Client: The target is a nucleotidyltransferase family protein from Hallerella.

Target sequence: MTAKMQITPTALGISEKSMAILLQILNAQPHICYAKIFGSREKGNYKEGSDIDLCLFVDNEFPIKNKLHMMRAFEESSLPYKVDLLIFSELQNENLKEHIELVGKTIYERAN

Starting minibinder: NKPRIVVIAAYLFEDDNVIVIIEDKNTGTAYFSIMPKEVFDKLLEALAKKAKIEKEEKEEGEYKYTVTLP

The predicted pose of the binder on its target:
Amino acid sequence: MTAKMQITPTALGISEKSMAILLQILNAQPHICYAKIFGSREKGNYKEGSDIDLCLFVDNEFPIKNKLHMMRAFEESSLPYKVDLLIFSELQNENLKEHIELVGKTIYERAN
Amino acid sequence: NKPRIVVIAAYLFEDDNVIVIIEDKNTGTAYFSIMPKEVFDKLLEALAKKAKIEKEEKEEGEYKYTVTLP
């Protein structure tokens, strides 16, 4: 399956290989329906070394152990960036949730 | 008429699958696909018949292809 990304690696300021690493780690988790990038990389005002702000939309409760496993996978990967990982259903700040839904760009959707 | 430049990055995982990022530098669009490596290899062979492909191997299992289309 081929899917169009809502934002390109070039626009995010990351290499295509870095994007592939992100997608591989996301694809390894069975509960993720889709993932959105937000924050400075989405806006295009990032600095060198800016974090990647990533929000996951899941179809079930996402156990803390699964989140920790993903965070370890990002740290052990060859990504040169820190990934700040949020689970949308766990967010309590309604302004942040609205912001992510309004401006977030989808970079990953689960097949099927 | 400018040549069309497409960059393909491929990342091998789980021994026989590849994540493929395709970025068309002329239109500013990007796509991803996940496929068996065997399928990806066949697609590259077909593309090489119609386009110039410059392969760059960064690390084992991590490849970049710069594709120039007429």

Consultant: Every structure and binding outcome here comes from computational prediction, not from measurement.

Client: Binder Ala30 pairs backbone to backbone with target Met5 and touches Met5 and Thr8. Does alanine 30 to valine send binding up, down, or leave it flat?

Consultant: Down, in the prediction, with no reliable binding pose. A branched side chain may crowd the paired backbones. The starting design remains the parent sequence.

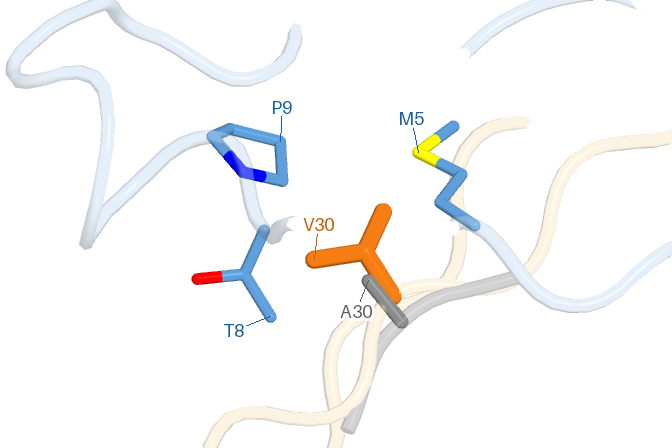
Alanine 30 to valine is overlaid on the parent pose, with the old side chain gray, the new one orange, and target Met5, Thr8 and Pro9 blue. In every panel, a dashed line is a polar contact in that particular model; the description keeps to bonds found in a majority of the models.

Client: Binder Ile19, on strand 2, rests against target Ala20, Leu23 and Gln24. Would you expect isoleucine 19 to leucine to destabilise the complex?

Consultant: No, predicted stability stays about the same. Leucine meets the same helix residues, probably because it is similarly sized and hydrophobic. The edit is not kept.

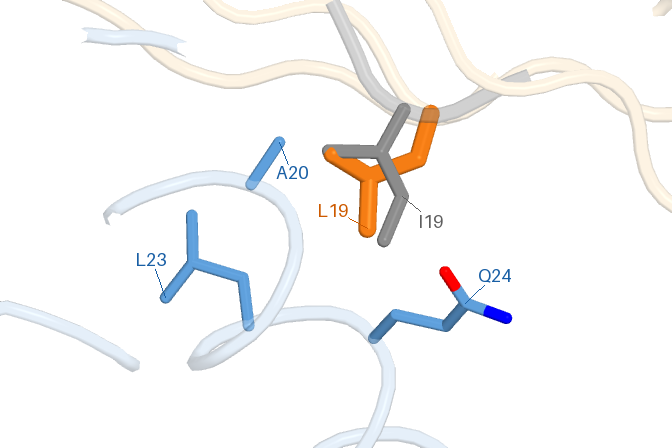
Isoleucine 19 to leucine is shown with target Ala20, Leu23 and Gln24.

Client: Binder Tyr11 touches target Ala20, while binder Tyr63 has no consistent contact. Do tyrosine 11 to asparagine and tyrosine 63 to asparagine together weaken or strengthen binding?

Consultant: They weaken predicted binding, leaving the pose uncertain. Lost packing at the interface or within the binder could be responsible, but the edits cannot be separated.

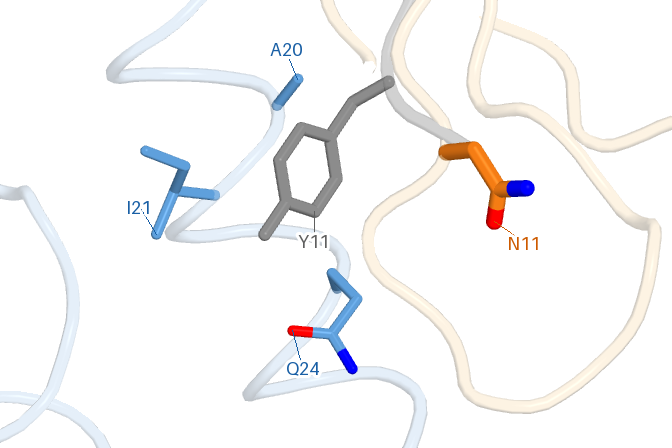
Tyrosine 11 to asparagine is overlaid on the parent pose beside target Ala20, Ile21 and Gln24.

Client: Binder Phe32, on strand 3, pairs with the backbone of target Ala3 and sits among Ala3, Met5, Leu23 and Tyr108. Does phenylalanine 32 to valine make a better binder?

Consultant: No, a worse one is predicted, with no dependable placement. Valine is probably too small for this hydrophobic pocket.

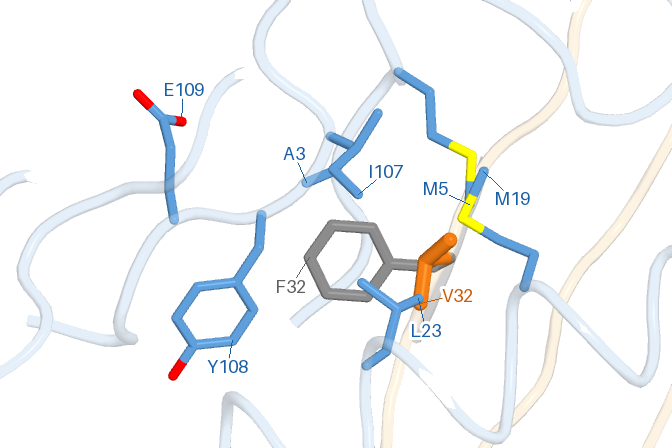
Phenylalanine 32 to valine is overlaid on the parent pose among target Ala3, Met5, Leu23 and Tyr108.

Client: In that same pocket, is phenylalanine 32 to isoleucine a gain, a loss, or neutral?

Consultant: A predicted loss, again without a clear pose. Hydrophobicity alone seems insufficient without the reach and flat face of a ring.

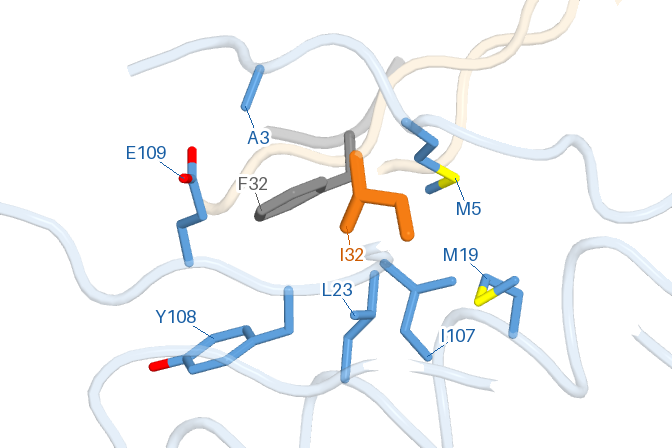
Phenylalanine 32 to isoleucine is overlaid on the parent pose among target Ala3, Met5, Leu23 and Tyr108.

Client: Binder Glu23 lies near the like charge of target Glu16. With glutamate 23 to methionine, plus phenylalanine 32 to glutamate in the pocket, is binding up, down, or flat?

Consultant: Down, as modelled, and no convincing complex forms. Burying a charge may cost more than any relief of repulsion gains, though neither edit is isolated.

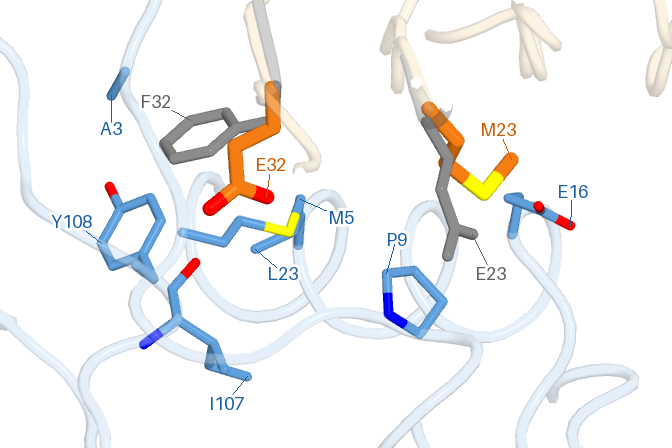
Phenylalanine 32 to glutamate and glutamate 23 to methionine are overlaid on the parent pose near target Met5, Glu16, Leu23 and Tyr108.

Client: Binder Ile21, on strand 2, contacts target Glu16, Met19 and Ala20. Would isoleucine 21 to arginine destabilise the complex?

Consultant: Yes, it is predicted to, and the pose becomes unreliable. Despite the nearby target glutamate, a long, charged side chain probably suits this largely nonpolar patch poorly.

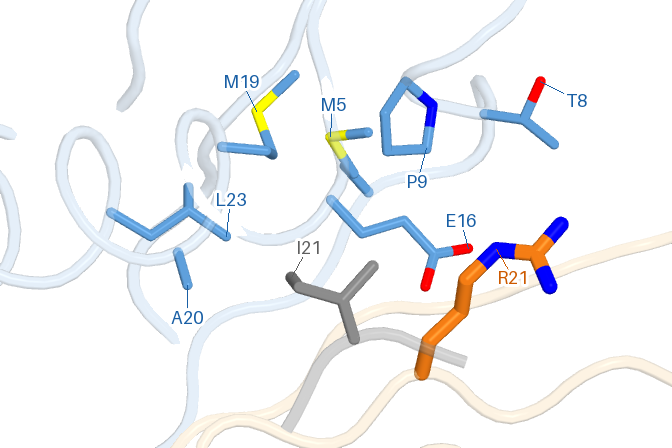
Isoleucine 21 to arginine is shown with target Met5, Glu16, Met19, Ala20 and Leu23.

Client: Back on strand 1, binder Tyr11 leans on target Ala20. Does tyrosine 11 to glutamine weaken or strengthen binding?

Consultant: It strengthens predicted binding. Gln11 lies against target Lys17, binder Ile21 reaches target Leu23, and binder Lys64 forms a salt bridge with target Glu16. The slimmer side chain may let the sheet settle against the target helix. This variant becomes the parent sequence.

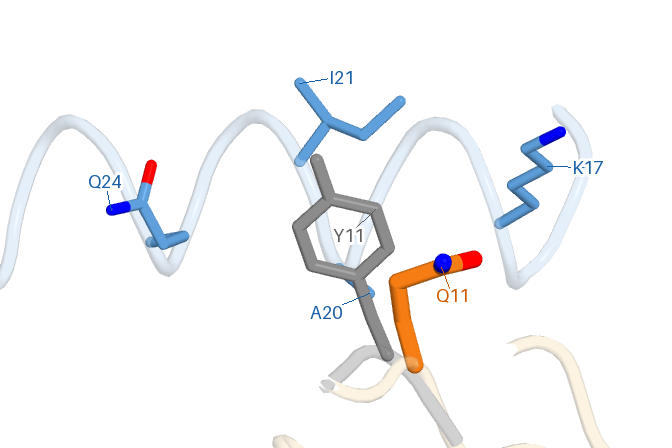
Tyrosine 11 to glutamine is shown with target Lys17, Ala20, Ile21 and Gln24.

Client: Binder Phe32 now touches target Met1, Ala3, Met5, Leu23 and Tyr108. Does phenylalanine 32 to tryptophan make a better binder?

Consultant: Yes, the prediction says it does. Trp32 keeps those contacts and the backbone pairing, and adds target Asn27. Binder Phe13 gains target Ala20 and Ile21, although hydrogen bonds to target Thr10 disappear. The larger ring probably fills the pocket more fully, and the edit joins the parent sequence.

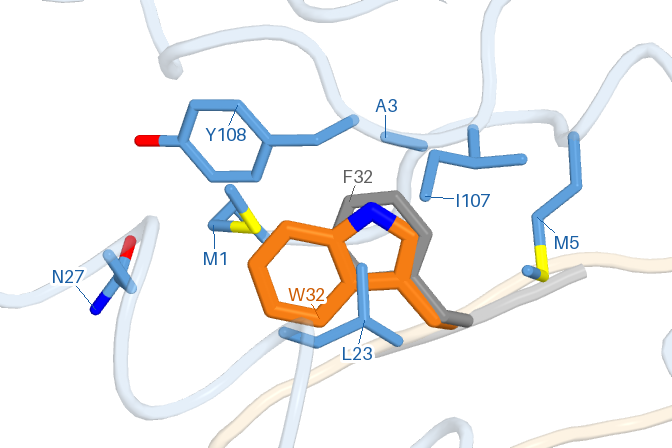
Phenylalanine 32 to tryptophan is shown with target Ala3, Met5, Leu23, Asn27 and Tyr108.

Client: Binder Ala30 still pairs with and touches target Met5. In this parent sequence, is alanine 30 to valine a gain, a loss, or neutral?

Consultant: A computed loss. Valine keeps the pairing and adds target Thr8, but binder Ile21 loses target Ala20. Extra bulk here may nudge the neighbouring strand out of position.

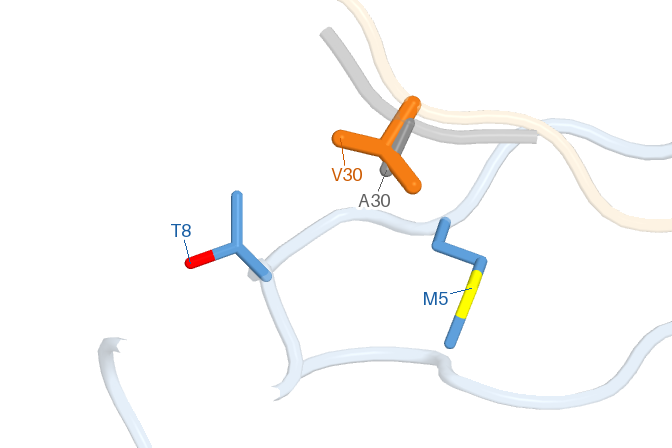
Alanine 30 to valine is shown with target Met5 and Thr8.

Client: Binder Tyr31 lies along target Thr2, Ala3 and Lys4, while binder Ser33 hydrogen-bonds to the backbone of target Met1 and touches Thr2. With tyrosine 31 to phenylalanine and serine 33 to alanine, is binding up, down, or flat?

Consultant: Far down, by prediction, with no settled pose. Each edit removes a hydroxyl, so polar contact with the target's N-terminus may matter, but either could be responsible.

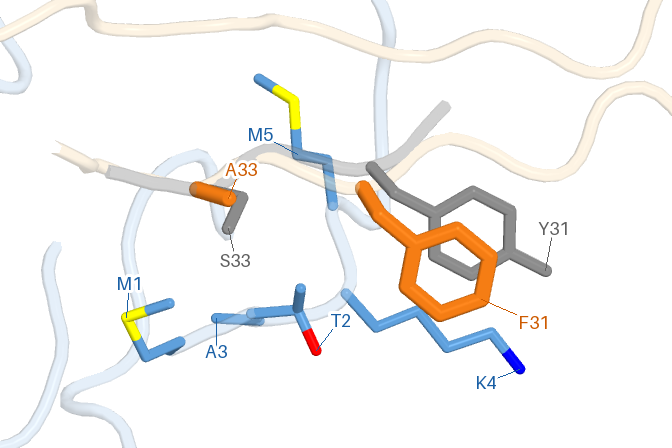
Tyrosine 31 to phenylalanine and serine 33 to alanine are shown with target Met1 through Met5.

Client: Binder Ala9, on strand 1, touches target Glu16. Would you expect alanine 9 to valine to destabilise the complex?

Consultant: Yes, severe destabilisation is expected, and the binder cannot be placed reliably. There is probably little room for branching so close to the helix.

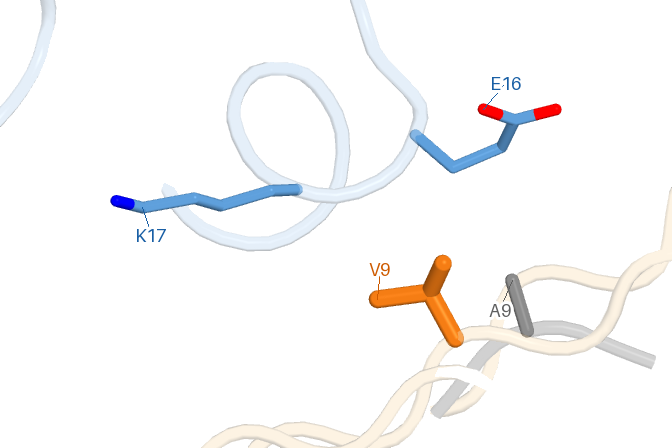
Alanine 9 to valine is shown with target Glu16 and Lys17.

Client: Binder Ala30 sits against target Met5, and binder Glu59 forms a salt bridge with target Lys17. Do alanine 30 to leucine and glutamate 59 to aspartate weaken or strengthen binding?

Consultant: They greatly weaken modelled binding, and no clear pose emerges. Crowding at position 30 would fit the valine results, though the shorter aspartate might also strain the salt bridge.

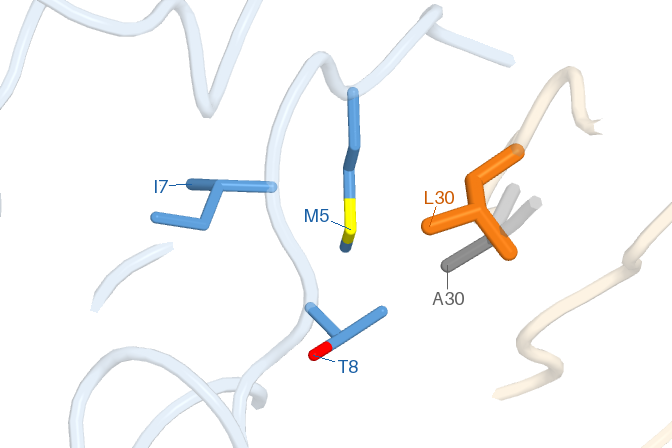
Alanine 30 to leucine is shown with target Met5, Ile7 and Thr8.

Client: Binder Trp32 occupies the pocket around target Met5, Leu23 and Tyr108. Does tryptophan 32 to tyrosine make a better binder?

Consultant: No, a far worse one is predicted, without a trustworthy pose. Since phenylalanine is accommodated, the trouble may be burying a hydroxyl as well as shrinking the ring.

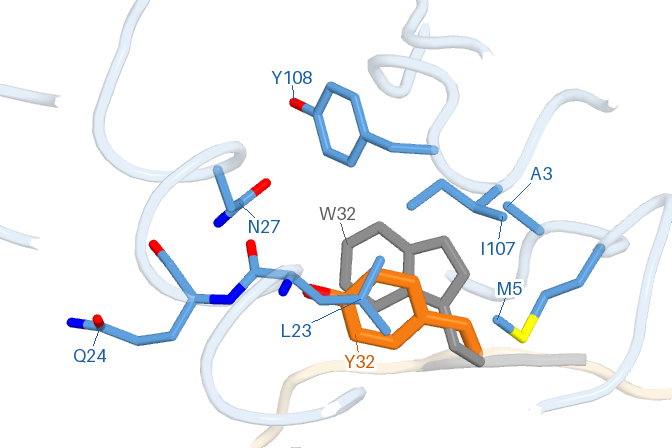
Tryptophan 32 to tyrosine is overlaid on the parent pose among target Met5, Leu23, Ile107 and Tyr108.

Client: Binder Ala30 and Ser33 hydrogen-bond to the target backbone at Met5 and Met1, respectively. With alanine 30 to tryptophan and serine 33 to asparagine, is binding up, down, or flat?

Consultant: Predicted binding is sharply down, and the pose is unresolved. Either larger side chain could disrupt the strand pairing.

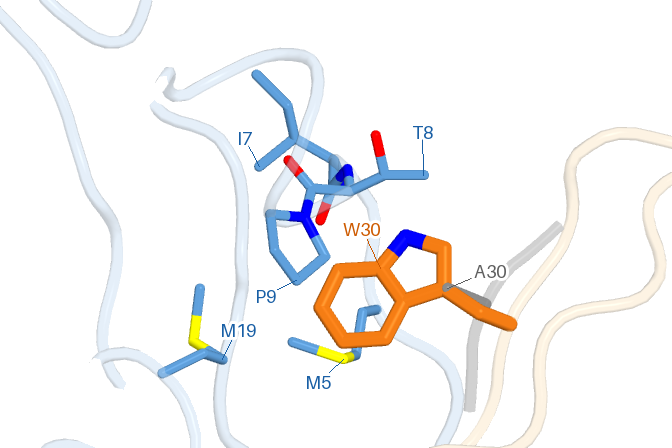
Alanine 30 to tryptophan is overlaid on the parent pose near target Met5, Ile7, Thr8 and Pro9.

Client: Binder Glu23 grazes target Thr8, and binder Tyr31 covers target Thr2 through Lys4. Would glutamate 23 to glutamine with tyrosine 31 to glutamine destabilise the complex?

Consultant: Yes, markedly in the prediction, which yields no firm placement. Losing the ring along the target's N-terminus is a plausible cause, but its share is unknown.

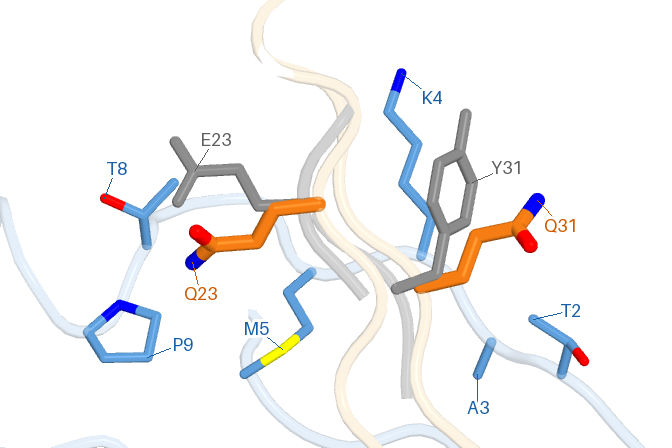
Glutamate 23 to glutamine and tyrosine 31 to glutamine are overlaid on the parent pose near target Thr2, Ala3, Lys4 and Thr8.

Client: Binder Gln11 touches target Lys17 and Ala20, and binder Ile19 meets target Ala20, Leu23 and Gln24. Do glutamine 11 to phenylalanine and isoleucine 19 to valine weaken or strengthen binding?

Consultant: They greatly strengthen predicted binding. Both positions keep their partners, and Phe11 adds target Glu16. Binder Trp32 gains a hydrogen bond to the backbone of target Ile107, and binder Ile34 reaches target Leu23. Binder Ile21 trades target Ala20 and Leu23 for Met5, while binder Ala9 loses target Glu16. A broad ring beside a smaller branched residue may reseat the sheet on the helix, though neither edit earns the credit alone. Both enter the parent sequence.

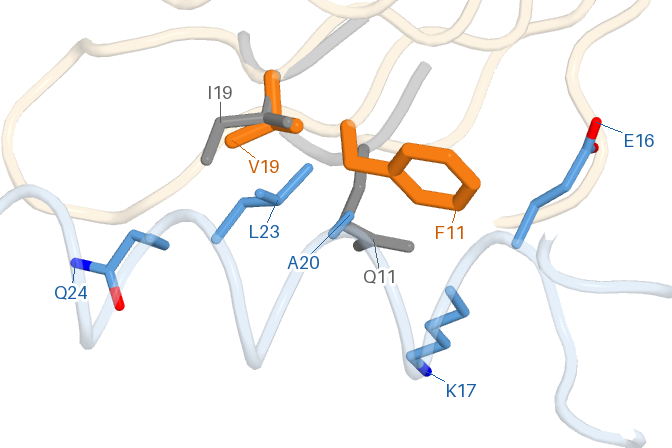
Isoleucine 19 to valine and glutamine 11 to phenylalanine are shown with target Glu16, Lys17, Ala20, Leu23 and Gln24.

Client: Binder Ile34, on strand 3, rests on target Leu23 and Asn27. Does isoleucine 34 to tryptophan make a better binder?

Consultant: No, a worse one, as computed. Trp34 only brushes target Met1 and Asn27. The hydrogen bond from binder Trp32 to target Ile107 disappears, as does the salt bridge from binder Glu59 to target Lys17. The ring seems too bulky to tuck in, and may shift the interface.

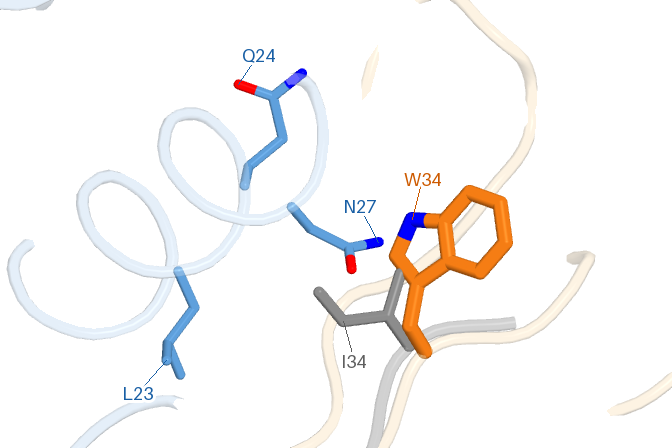
Isoleucine 34 to tryptophan is shown with target Leu23, Gln24 and Asn27.

Client: Binder Asp15, in a loop, just reaches target Gln24, and binder Tyr31 spans target Thr2 through Lys4. Is aspartate 15 to isoleucine with tyrosine 31 to asparagine a gain, a loss, or neutral?

Consultant: A large predicted loss. Ile15 makes no lasting contact, and Asn31 keeps target Thr2 and Ala3 but loses Lys4, as does binder Thr29. Poorer coverage of the target's N-terminus may explain it, although the loop edit could contribute.

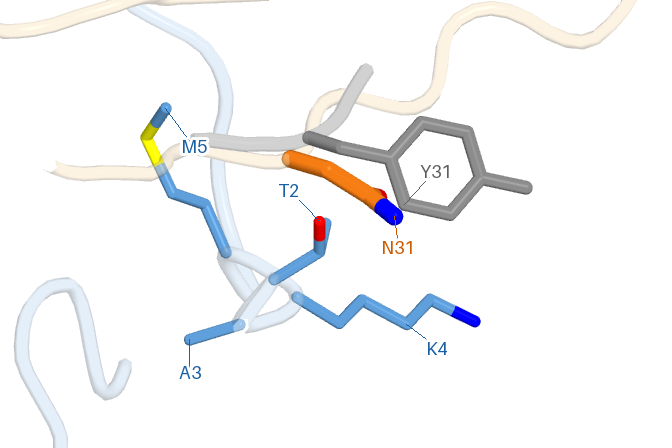
Tyrosine 31 to asparagine is shown with target Thr2, Ala3, Lys4 and Met5.

Client: Which design comes out best overall?

Consultant: The one carrying tyrosine 11 to phenylalanine, isoleucine 19 to valine and phenylalanine 32 to tryptophan. It is predicted to bind far better than the start, with a confidently modelled interface.

Its sequence: NKPRIVVIAAFLFEDDNVVVIIEDKNTGTAYWSIMPKEVFDKLLEALAKKAKIEKEEKEEGEYKYTVTLP

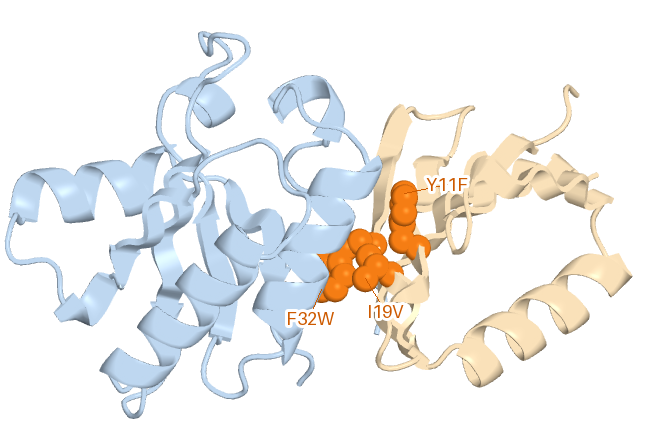
The final complex shows the target in pale blue and the binder in pale orange, with side chains that differ from the start as orange spheres.

Client: So what does this target want from a binder?

Consultant: The predictions favor a strand paired with the target's N-terminus through binder positions 30 and 32. Tryptophan does best at 32, sitting among target Ala3, Met5, Leu23 and Tyr108 and bonding to the backbone of target Ile107. Around it on the binder, they favor a small Ala30 and a moderately sized hydrophobic Ile34. Tyr31 and Ser33 look worth keeping, though that rests on paired edits.

Against the target helix, they favor a hydrophobic binder face of Phe11, Phe13, Val19 and Ile21, with Phe11 and Val19 supported as a pair and Phe13 by its contacts alone. Binder Glu59 and Glu62 add modelled salt bridges to target Lys17.

On the binder, the predictions argue against extra bulk at 9, 30 or 34, arginine at 21, and branched aliphatic residues, tyrosine or probably a negative charge at 32.